# Refining an antibody against CopZ, step by step

The target is copper resistance protein CopZ from Chloracidobacterium.

Target sequence: MREDIIEIEGMSCERCVRAVEAALRSLAGVETRRVEIGRAVVAYSPDTVSRAKVVEAIEEAGFACC

Starting antibody Fv, numbered sequentially along each chain: VH: QVQLQQSGAELVRPGTSVKMSCKAAGYNFLFIYLGWIKQRPGHGLEWIGDIDREDGEANYNEKFKVKATLTADTSSVTAYMQLSSLTSEDSAIYYCTRNGMVKIDYWGQGTLVTVSA VL: DIVMTQSPSSLAMSVGQKVTLSCKSSQSLYNSRAKVNFLAWYQQKPGQSPKMLVYFASKRASGVPDRFIGSGSGTDFTLTISSVQAEDLADYFCQQNYDEVLTFGAGTKLELK

The two are predicted to dock like this:
């Protein structure tokens, strides 16, 4: 398992945290360690999911990753 | 890819109510928050409100809080809007949208409501 | 409510010309927690739903051609079309999502002449 910190723009409230959590829950093989305003901390196996896929899910939920 | 499908056009009389639907096809997490926007010629676009489909909580533009009632089906990706006490000022196209917290990037085709005496 | 003022109200342009559309808000749209300006641009062709072009003032939505360029911050924003195409004839709206009540500008109508 690899742990990554993903910086996120566009998060202003707790509803945003729930939206990011929901997007991450949709990804098989991703463990959500922490979601807070401005970032997500996730763990995953690089053999099953890429950082790019995690970023894609967050961006589809309406945010921007750095 | 993902579409919002709205119910068909309505021709209704003043003083009645109308209920329209919006069904999403796609991932549930994309459509947690669904919104509604009114468009009339000469009045532009007006945001009516949105609903959280998971807990049923709606946020309203105060201008529409008496006029509109937003509900959702917890078992499907479907939201509803009911408009009450219809007048000619309610004649418009009503769009369902995905309100992804920060952007409105999915729009339904619109439901035309015509209020005619 | 935040008032969104667009100019010009209409504009006629030839294919290949550069177009600049203005949108001004009655208060700043920058949110320091989110680190973005909550300003979006939409295109609406006759008989169609609006289509998002730009969000966060300057981020182009997926599938939107590179000729659409959003810029500005705070209260002053622009949408630039670097080389107008025939398919760009539409109404253009700005919209703020800074406040709890979302508001739109009155729009700019772009015509080809």
């Amino acid at each position: 398992m690899r742990e990554d910190i993903i910086e996120i723009e566009g998060m202003s409230c707790e509803r945003c945290v729930r939206a990011v959590e929901a997007a991450l829950r949709s990804l098989a093989g991703v463990e959500t360690r922490r979601v807070e305003i401005g970032r997500a901390v996730v763990a995953y196996s690089p053999d099953t999911v890429s950082r790019a896929k995690v970023v894609e899910a967050i961006e589809e939920a309406g945010f921007a990753c750095c | 890819q993902v579409q919002l499908q709205q119910s068909g056009a309505e021709l209704v009389r003043p003083g009645t109510s109308v209920k329209m639907s919006c069904k999403a096809a796609g991932y549930n997490f994309l459509f947690i928050y669904l919104g509604w926007i009114k468009q009339r010629p000469g009045h532009g676009l007006e945001w009516i409100g949105d609903i959280d489909r998971e807990d049923g909580e709606a946020n309203y533009n105060e201008k529409f809080k008496v006029k509109a009632t937003l509900t959702a089906d917890t078992s499907s990706v479907t939201a509803y809007m009911q408009l009450s006490s219809l007048t000619s000022e309610d004649s418009a196209i009503y769009y369902c949208t995905r309100n992804g917290m920060v952007k409105i990037d999915y729009w339904g085709q619109g439901t035309l409501v015509t209020v005619s005496a | 409510d935040i008032v969104m003022t667009q100019s010009p109200s209409s504009l006629a342009m030839s294919v290949g010309q550069k177009v600049t559309l203005s949108c001004k808000s009655s208060q700043s749209l920058y949110n320091s927690r989110a680190k973005v300006n909550f300003l979006a641009w939409y295109q609406q062709k006759p008989g169609q739903s609006p289509k998002m072009l730009v969000y966060f003032a300057s981020k182009r939505a997926s599938g939107v051609p590179d000729r659409f360029i959003g810029s500005g911050s705070g209260t002053d924003f622009t949408l630039t079309i670097s080389s107008v195409q025939a398919e760009d004839l539409a109404d253009y709206f700005c919209q703020q999502n800074y406040d709890e009540v979302l508001t739109f500008g009155a729009g700019t109508k772009l015509e080809l002449k």

All structures and binding effects here are inferred by computation rather than observed.

## Step 1: VL V36A

Q: VL V36, in CDR-L1, rests against target loop residues E9 and G10. If V36A were made, would predicted binding suffer?

A: Yes, it would. Alanine keeps no steady contact, probably because it is too short to reach the loop. The starting design remains the parent sequence, the best so far and the basis for the next step.

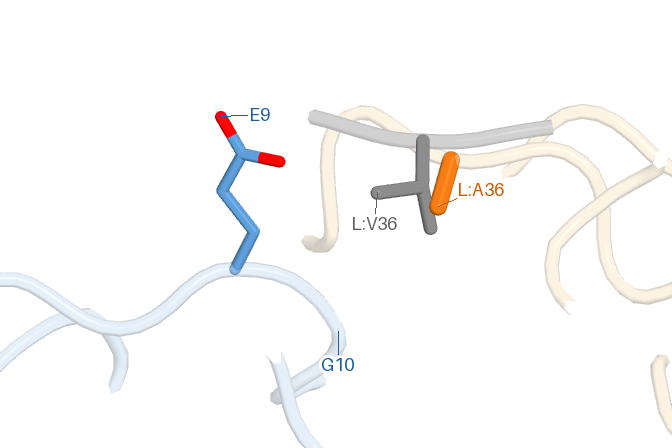
VL V36A beside target E9 and G10, with the old side chain gray, the new one orange and target residues blue. These views use one predicted model apiece and draw its polar contacts as dashes; the text counts only contacts that most of the models share.

## Step 2: VH D52L and VL F56Y

Q: VH D52 (CDR-H2) forms a salt bridge with target R18, while VL F56 (CDR-L2) lies against target G10 and A64. Is this variant a predicted improvement or regression over the parent sequence?

A: A regression. The complex cannot be modelled reliably, so the cause is uncertain. Leucine gives up a charge that suits arginine, but either replacement could be responsible. Neither is kept.

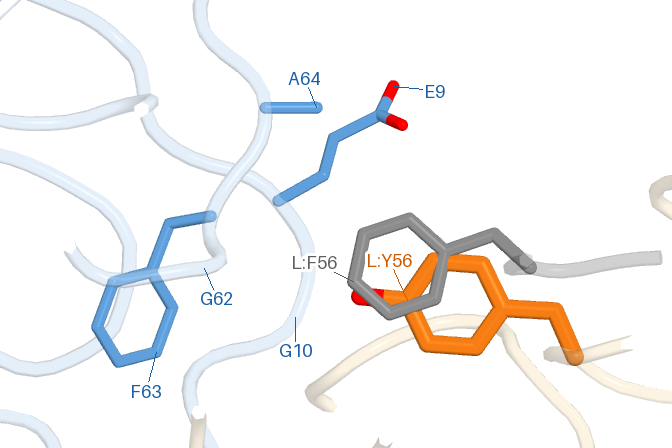
VL F56Y with target E9, G10, G62, F63 and A64.

## Step 3: VH D50A/V102A

Q: VH D50 (CDR-H2) pairs with the charge of target R15, and VH V102 (CDR-H3) touches target G10, G62 and F63. For predicted binding, is this variant a gain, a loss or neutral?

A: Neutral, so the parent sequence stays. VH A50 has no steady contact and A102 only grazes the target. VH D52 takes over the salt bridge to target R15, and VH R98 forms one with target E60, which may compensate.

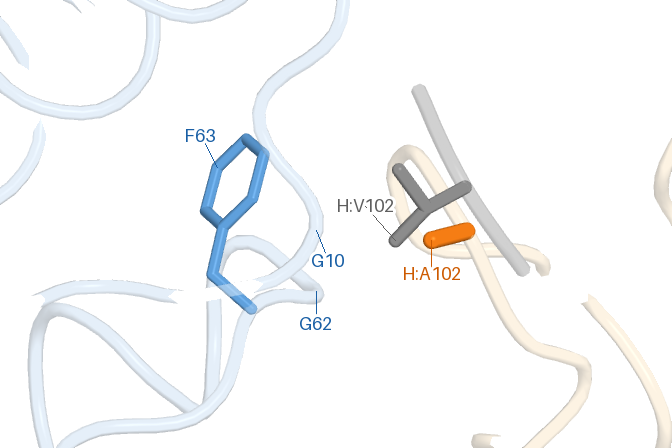
VH V102A with target G10, G62 and F63.

## Step 4: VH V102N

Q: VH V102 holds a nonpolar side chain against target G10, G62 and F63. Would predicted binding suffer with asparagine there?

A: No, it would improve, and V102N enters the parent sequence. Asparagine hydrogen-bonds to the backbone of target G10 and G62. Glycines leave their backbone accessible, which probably rewards an amide over valine or alanine. Nearby, VH M101 gains a backbone hydrogen bond with target A61 and VH R98 a salt bridge with target E60, although VH F29 loses its contacts.

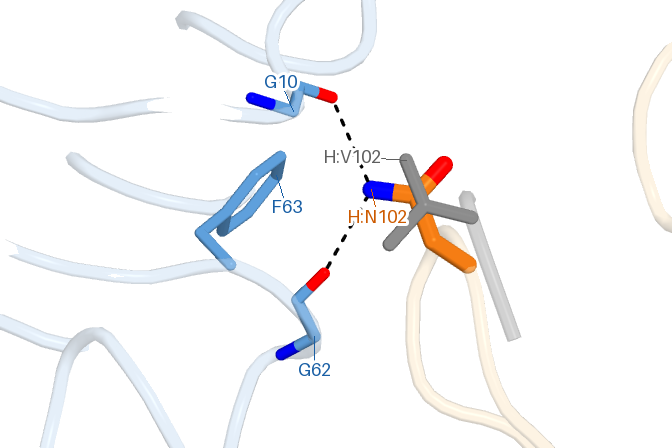
VH V102N with target G10, G62 and F63.

## Step 5: VH I32F and VL R33I

Q: VH I32 (CDR-H1) has no steady contact. VL R33 (CDR-L1) hydrogen-bonds to the backbone of target S12 and touches target I37. Should we expect an improvement or a regression in binding?

A: A predicted improvement, and both replacements are kept. VL I33 retains only a contact with target S12, while VH F32 reaches target E60, against which VH R98 and K103 now also settle. Closer packing around that glutamate may help, but neither replacement can be credited alone.

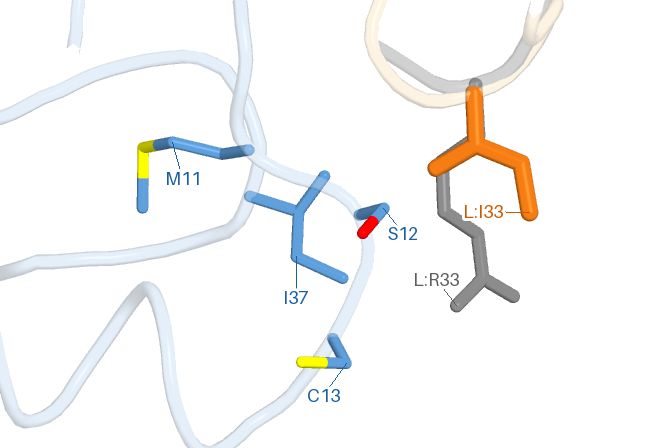
VL R33I with target M11, S12, C13 and I37.

## Step 6: VL A34M/K35R

Q: In CDR-L1, VL A34 touches target G10 and S12 and shares a backbone hydrogen bond with G10. VL K35 just brushes target E9. Would you label the predicted effect gain, loss or neutral?

A: A large loss, and the pair is dropped. No reliable model of the complex emerges. Methionine might crowd the close backbone pairing, though that is conjecture and the arginine may contribute.

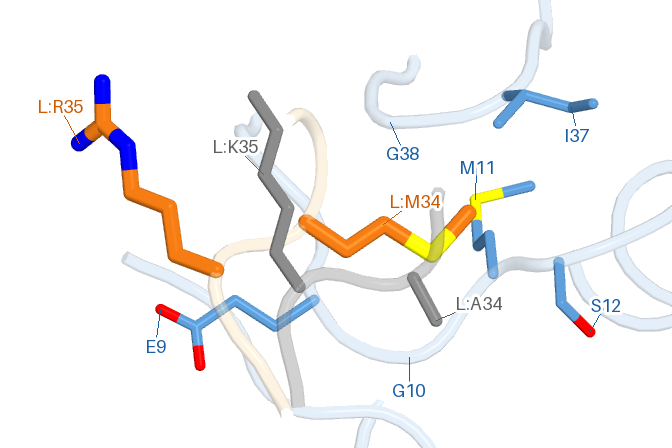
VL A34M/K35R with target E9, G10, M11, S12, I37 and G38.

## Step 7: VH R53Q/K103R

Q: VH R53 (CDR-H2) has no steady contact. VH K103 (CDR-H3) hydrogen-bonds to the backbone of target E59 and lies along target E60 and G62. Would predicted binding suffer if both were replaced?

A: Yes, severely, so neither is kept. VH Q53 makes no steady contact. VH R103 preserves the hydrogen bond, but both it and VH R98 stop packing against target E60. Arginine's broader tip may fit less well, though the contact changes seem modest for such a drop.

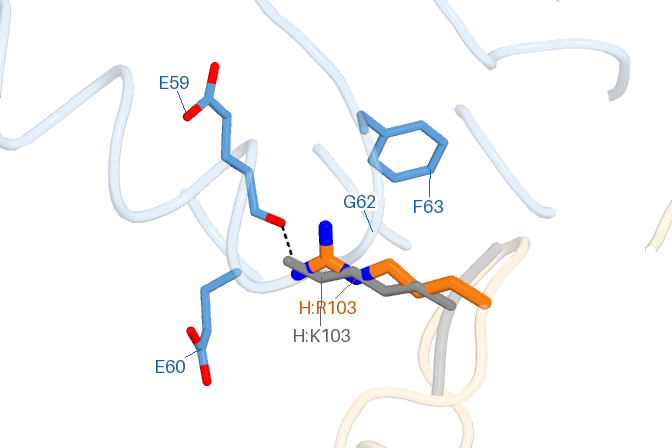
VH K103R with target E59, E60, G62 and F63.

## Step 8: VL V36F

Q: VL V36 still touches target E9 and G10. In predicted binding, is phenylalanine here an improvement or a regression?

A: A large regression, so valine stays. The ring keeps those contacts and reaches target A64, but VL F56 loses A64, VL Y55 its hydrogen bond to target F63, and VL K59 its salt bridge with target E59. The ring seems to displace its neighbors. Together with step 1, this suggests a space sized for valine.

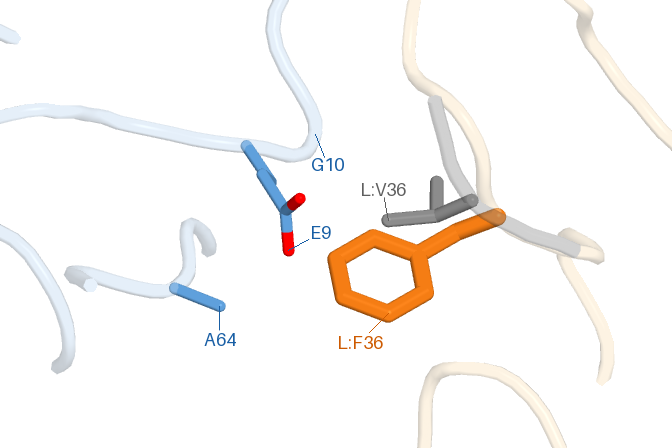
VL V36F with target E9, G10 and A64.

## Step 9: VH Y33R/M101L

Q: VH Y33 (CDR-H1) hydrogen-bonds to target R15. VH M101 (CDR-H3) touches target R15, C16, A19 and F63, and its backbone bonds with target A61. Is the predicted effect a gain, a loss or neutral?

A: Neutral, and the parent sequence is unchanged. VH R33 has no steady contact, VH L101 keeps only target R15 and C16, and packing around target E60 loosens. New contacts from VH F31 to target R15, R18 and A19 may offset this.

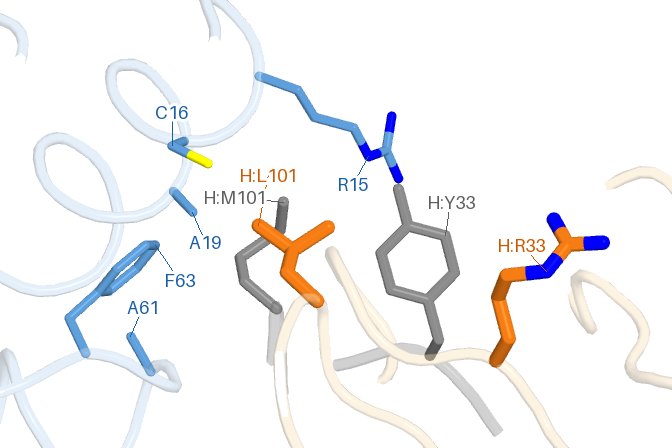
VH Y33R/M101L with target R15, C16, A19, A61 and F63.

## Step 10: VH F32K/M101Q

Q: VH F32 rests on target E60, and VH M101 spans from target R15, C16 and A19 to F63. With these replacements, would predicted binding suffer?

A: Yes, and both are discarded. Despite its opposite charge, VH K32 makes no steady contact with target E60. VH Q101 keeps target F63 and the backbone bond to A61 but leaves the helix carrying C16. Both positions may prefer nonpolar side chains.

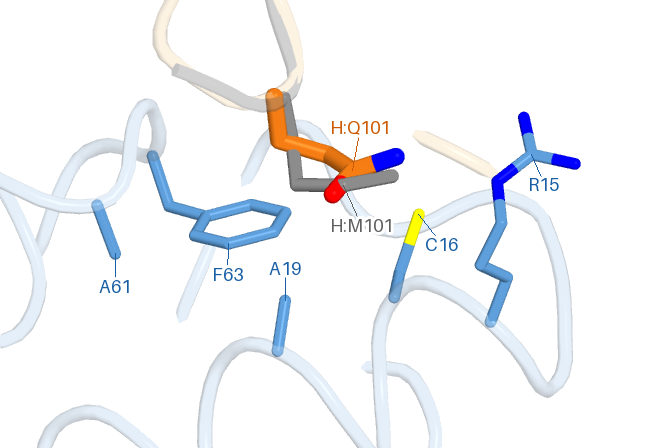
VH M101Q with target R15, C16, A19, A61 and F63.

## Step 11: VH F31N/G56L

Q: VH F31 (CDR-H1) leans on target S26, and VH G56 (CDR-H2) has no steady contact. Is this variant an improvement or a regression in predicted binding?

A: An improvement, and both replacements join the parent sequence. VH N31 hydrogen-bonds to target S26, plausibly a better partner for a serine than a nonpolar ring is. VH L56 makes no steady contact, but an indirect contribution cannot be excluded.

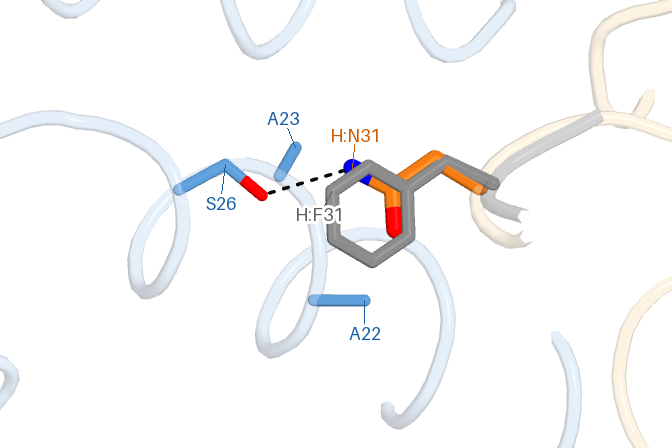
VH F31N with target A22, A23 and S26.

## Step 12: VH M101P and VL N97S

Q: VH M101 combines its side-chain packing with a backbone hydrogen bond to target A61. VL N97 (CDR-L3) has no steady contact. Is the predicted result a gain, a loss or neutral?

A: A large loss, so neither is kept. VH P101 touches only target F63, and VL S97 stays clear of the target. Proline lacks both methionine's reach and a backbone NH, which may explain the missing contacts. VH N31 also loses target S26, and VH F32 loses target E60.

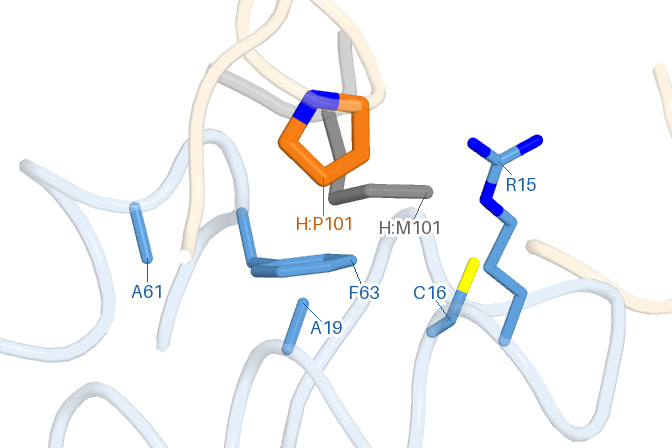
VH M101P with target R15, C16, A19, A61 and F63.

## Step 13: VH G100T/M101P

Q: VH G100, in CDR-H3, only grazes target A61, with which VH M101 shares its backbone bond. Would predicted binding suffer if they changed together?

A: Yes, and the parent sequence stands. VH T100 meets target A61 and G62, and VH D50 regains its salt bridge with target R15. However, VH P101 touches only target A19, and packing around target E60 thins. The additions apparently fall short of what is lost.

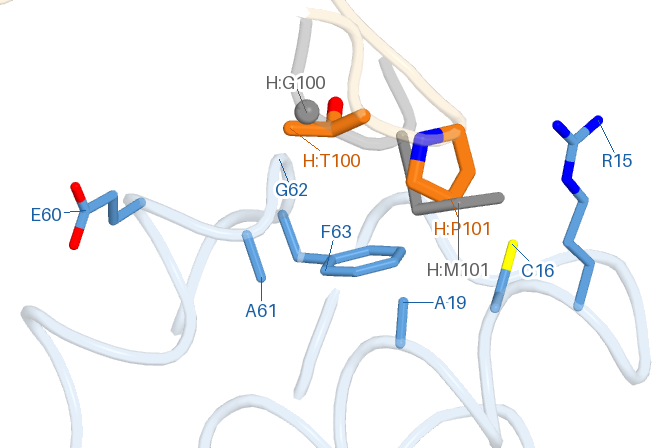
VH G100T/M101P with target R15, C16, A19, E60, A61, G62 and F63.

## Step 14: VH R53M/M101P

Q: VH R53 now brushes target R18, A19 and A22, while VH M101 reaches from that helix to target F63. Is this pair a predicted improvement or regression?

A: A large regression, and it is set aside. VH M53 has no steady contact, and VH P101 keeps only target F63. Each proline variant loses the backbone bond to target A61, making proline the likely common cause, although it never appears alone.

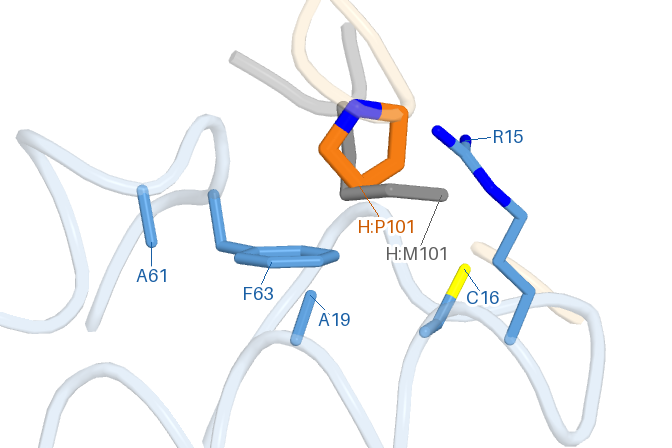
VH M101P with target R15, C16, A19, A61 and F63.

## Step 15: VH R53M/K103R

Q: VH R53 lightly touches the target helix around A19. VH K103 bonds to the backbone of target E59 and contacts target E60 and G62. For predicted binding, is this a gain, a loss or neutral?

A: A loss, so both are dropped. VH M53 has no steady contact. VH R103 adds a backbone hydrogen bond with target G62 but again leaves E60, while VL Y55 and K59 lose their polar contacts. Lysine may fit better, though both K103R variants also replace VH R53.

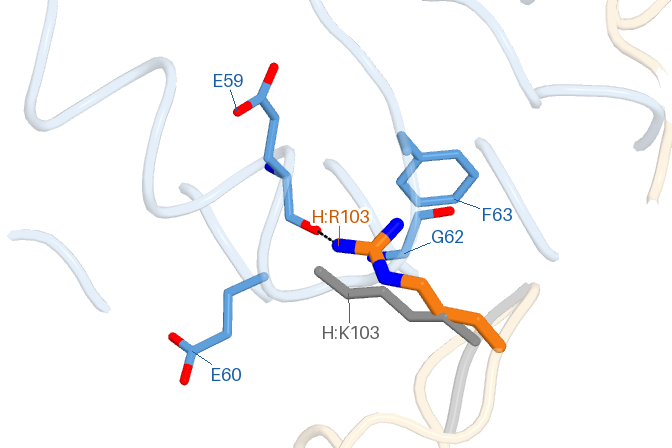
VH K103R with target E59, E60, G62 and F63.

## Step 16: VH K103A and VL Y55K

Q: VH K103 hydrogen-bonds to the backbone of target E59, and the framework residue VL Y55 to that of target F63. Would these replacements make predicted binding suffer?

A: Yes, greatly, and neither is kept. VL K55 bonds to the backbone of both target residues, but VH A103 has no steady contact. A lysine supplied from VL apparently cannot make up for the original lysine and tyrosine together.

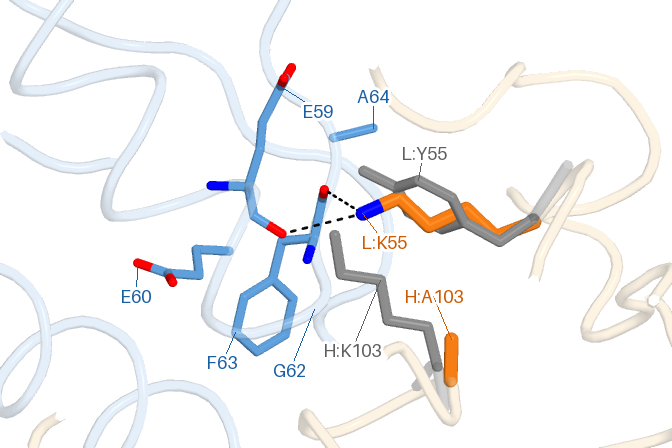
VH K103A and VL Y55K with target E59, E60, G62, F63 and A64.

## Step 17: VH R98E and VL F56Y

Q: VH R98 (CDR-H3) forms a salt bridge with target E60, and VL F56 covers target G10, F63 and A64. Is the variant a predicted improvement or regression?

A: A large regression, leaving the parent sequence as it was. VH E98 has no steady contact, probably because target E60 repels it. VL Y56 gives up target G10 and bonds to the backbone of target G62, a bond VH N102 loses. Either replacement could contribute.

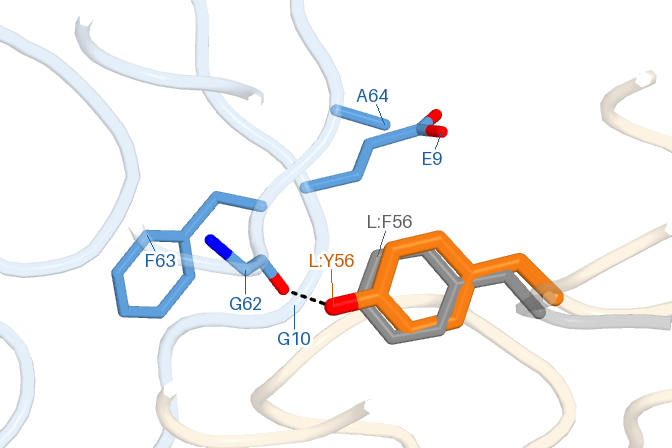
VL F56Y with target E9, G10, G62, F63 and A64.

## Step 18: VL Y55L/F56L

Q: VL Y55 hydrogen-bonds to the backbone of target F63, and VL F56 lies over target G10, F63 and A64. Is the predicted effect of two leucines a gain, a loss or neutral?

A: A loss, and they are not kept. VL L55 touches target G62 without a hydrogen bond, and VL L56 retains only target F63. Tyrosine's hydroxyl and phenylalanine's broad face probably suit this loop better.

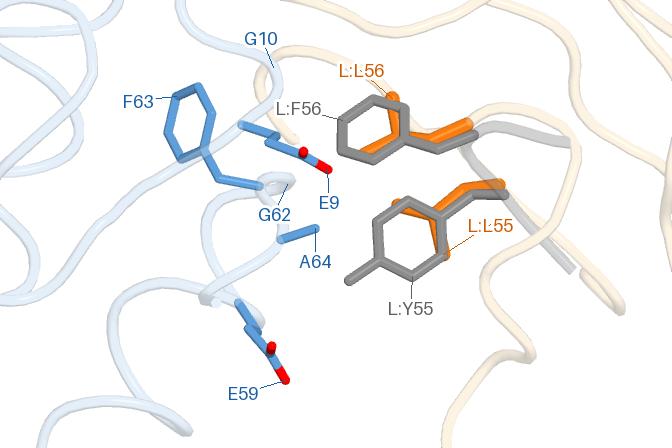
VL Y55L/F56L with target E9, G10, E59, G62, F63 and A64.

## What CopZ wants from a binder

The best design is the parent sequence from step 11, carrying VH F31N/I32F/G56L/V102N and VL R33I. It is predicted to bind far better than the start, with a confidently modelled interface.

Final sequence: VH: QVQLQQSGAELVRPGTSVKMSCKAAGYNFLNFYLGWIKQRPGHGLEWIGDIDREDLEANYNEKFKVKATLTADTSSVTAYMQLSSLTSEDSAIYYCTRNGMNKIDYWGQGTLVTVSA VL: DIVMTQSPSSLAMSVGQKVTLSCKSSQSLYNSIAKVNFLAWYQQKPGQSPKMLVYFASKRASGVPDRFIGSGSGTDFTLTISSVQAEDLADYFCQQNYDEVLTFGAGTKLELK

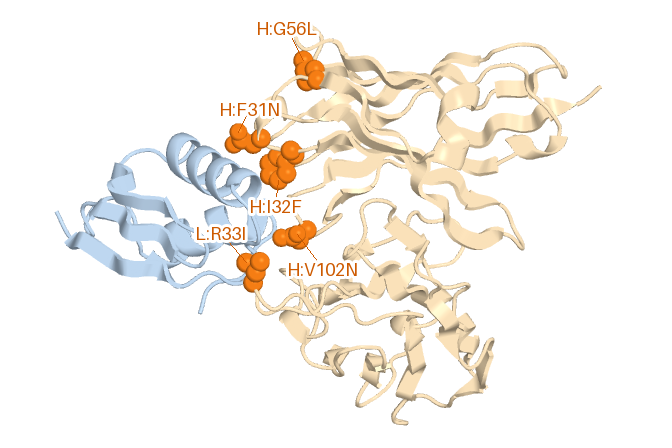
The final complex, with the target pale blue, the binder pale orange and side chains that differ from the start as orange spheres.

Along the target's loops, the predictions favor backbone hydrogen bonds and well-sized side chains. Asparagine at VH 102, bonding to target G10 and G62, is the only gain traced to a single replacement. Beside it, the favored design has a small A34 and a mid-sized V36 in VL against target G10, and the aromatic VL Y55 and F56 at target F63.

Around target E59 and E60, the predictions favor the positive VH R98, VH K103 and VL K59, together with the ring of VH F32. On the opposite helix, they favor a flexible, nonpolar VH M101 reaching across to target F63, with polar partners at the edge: VH Y33 for target R15, VH E54 for target R18 and VH N31 for target S26.

The predictions argue against shrinking or enlarging VL V36. Less firmly, since these replacements came in pairs, they disfavor proline at VH 101, negative charge at VH 98, replacing VH K103, bulk at VL 34 and giving up the VL Y55 and F56 rings.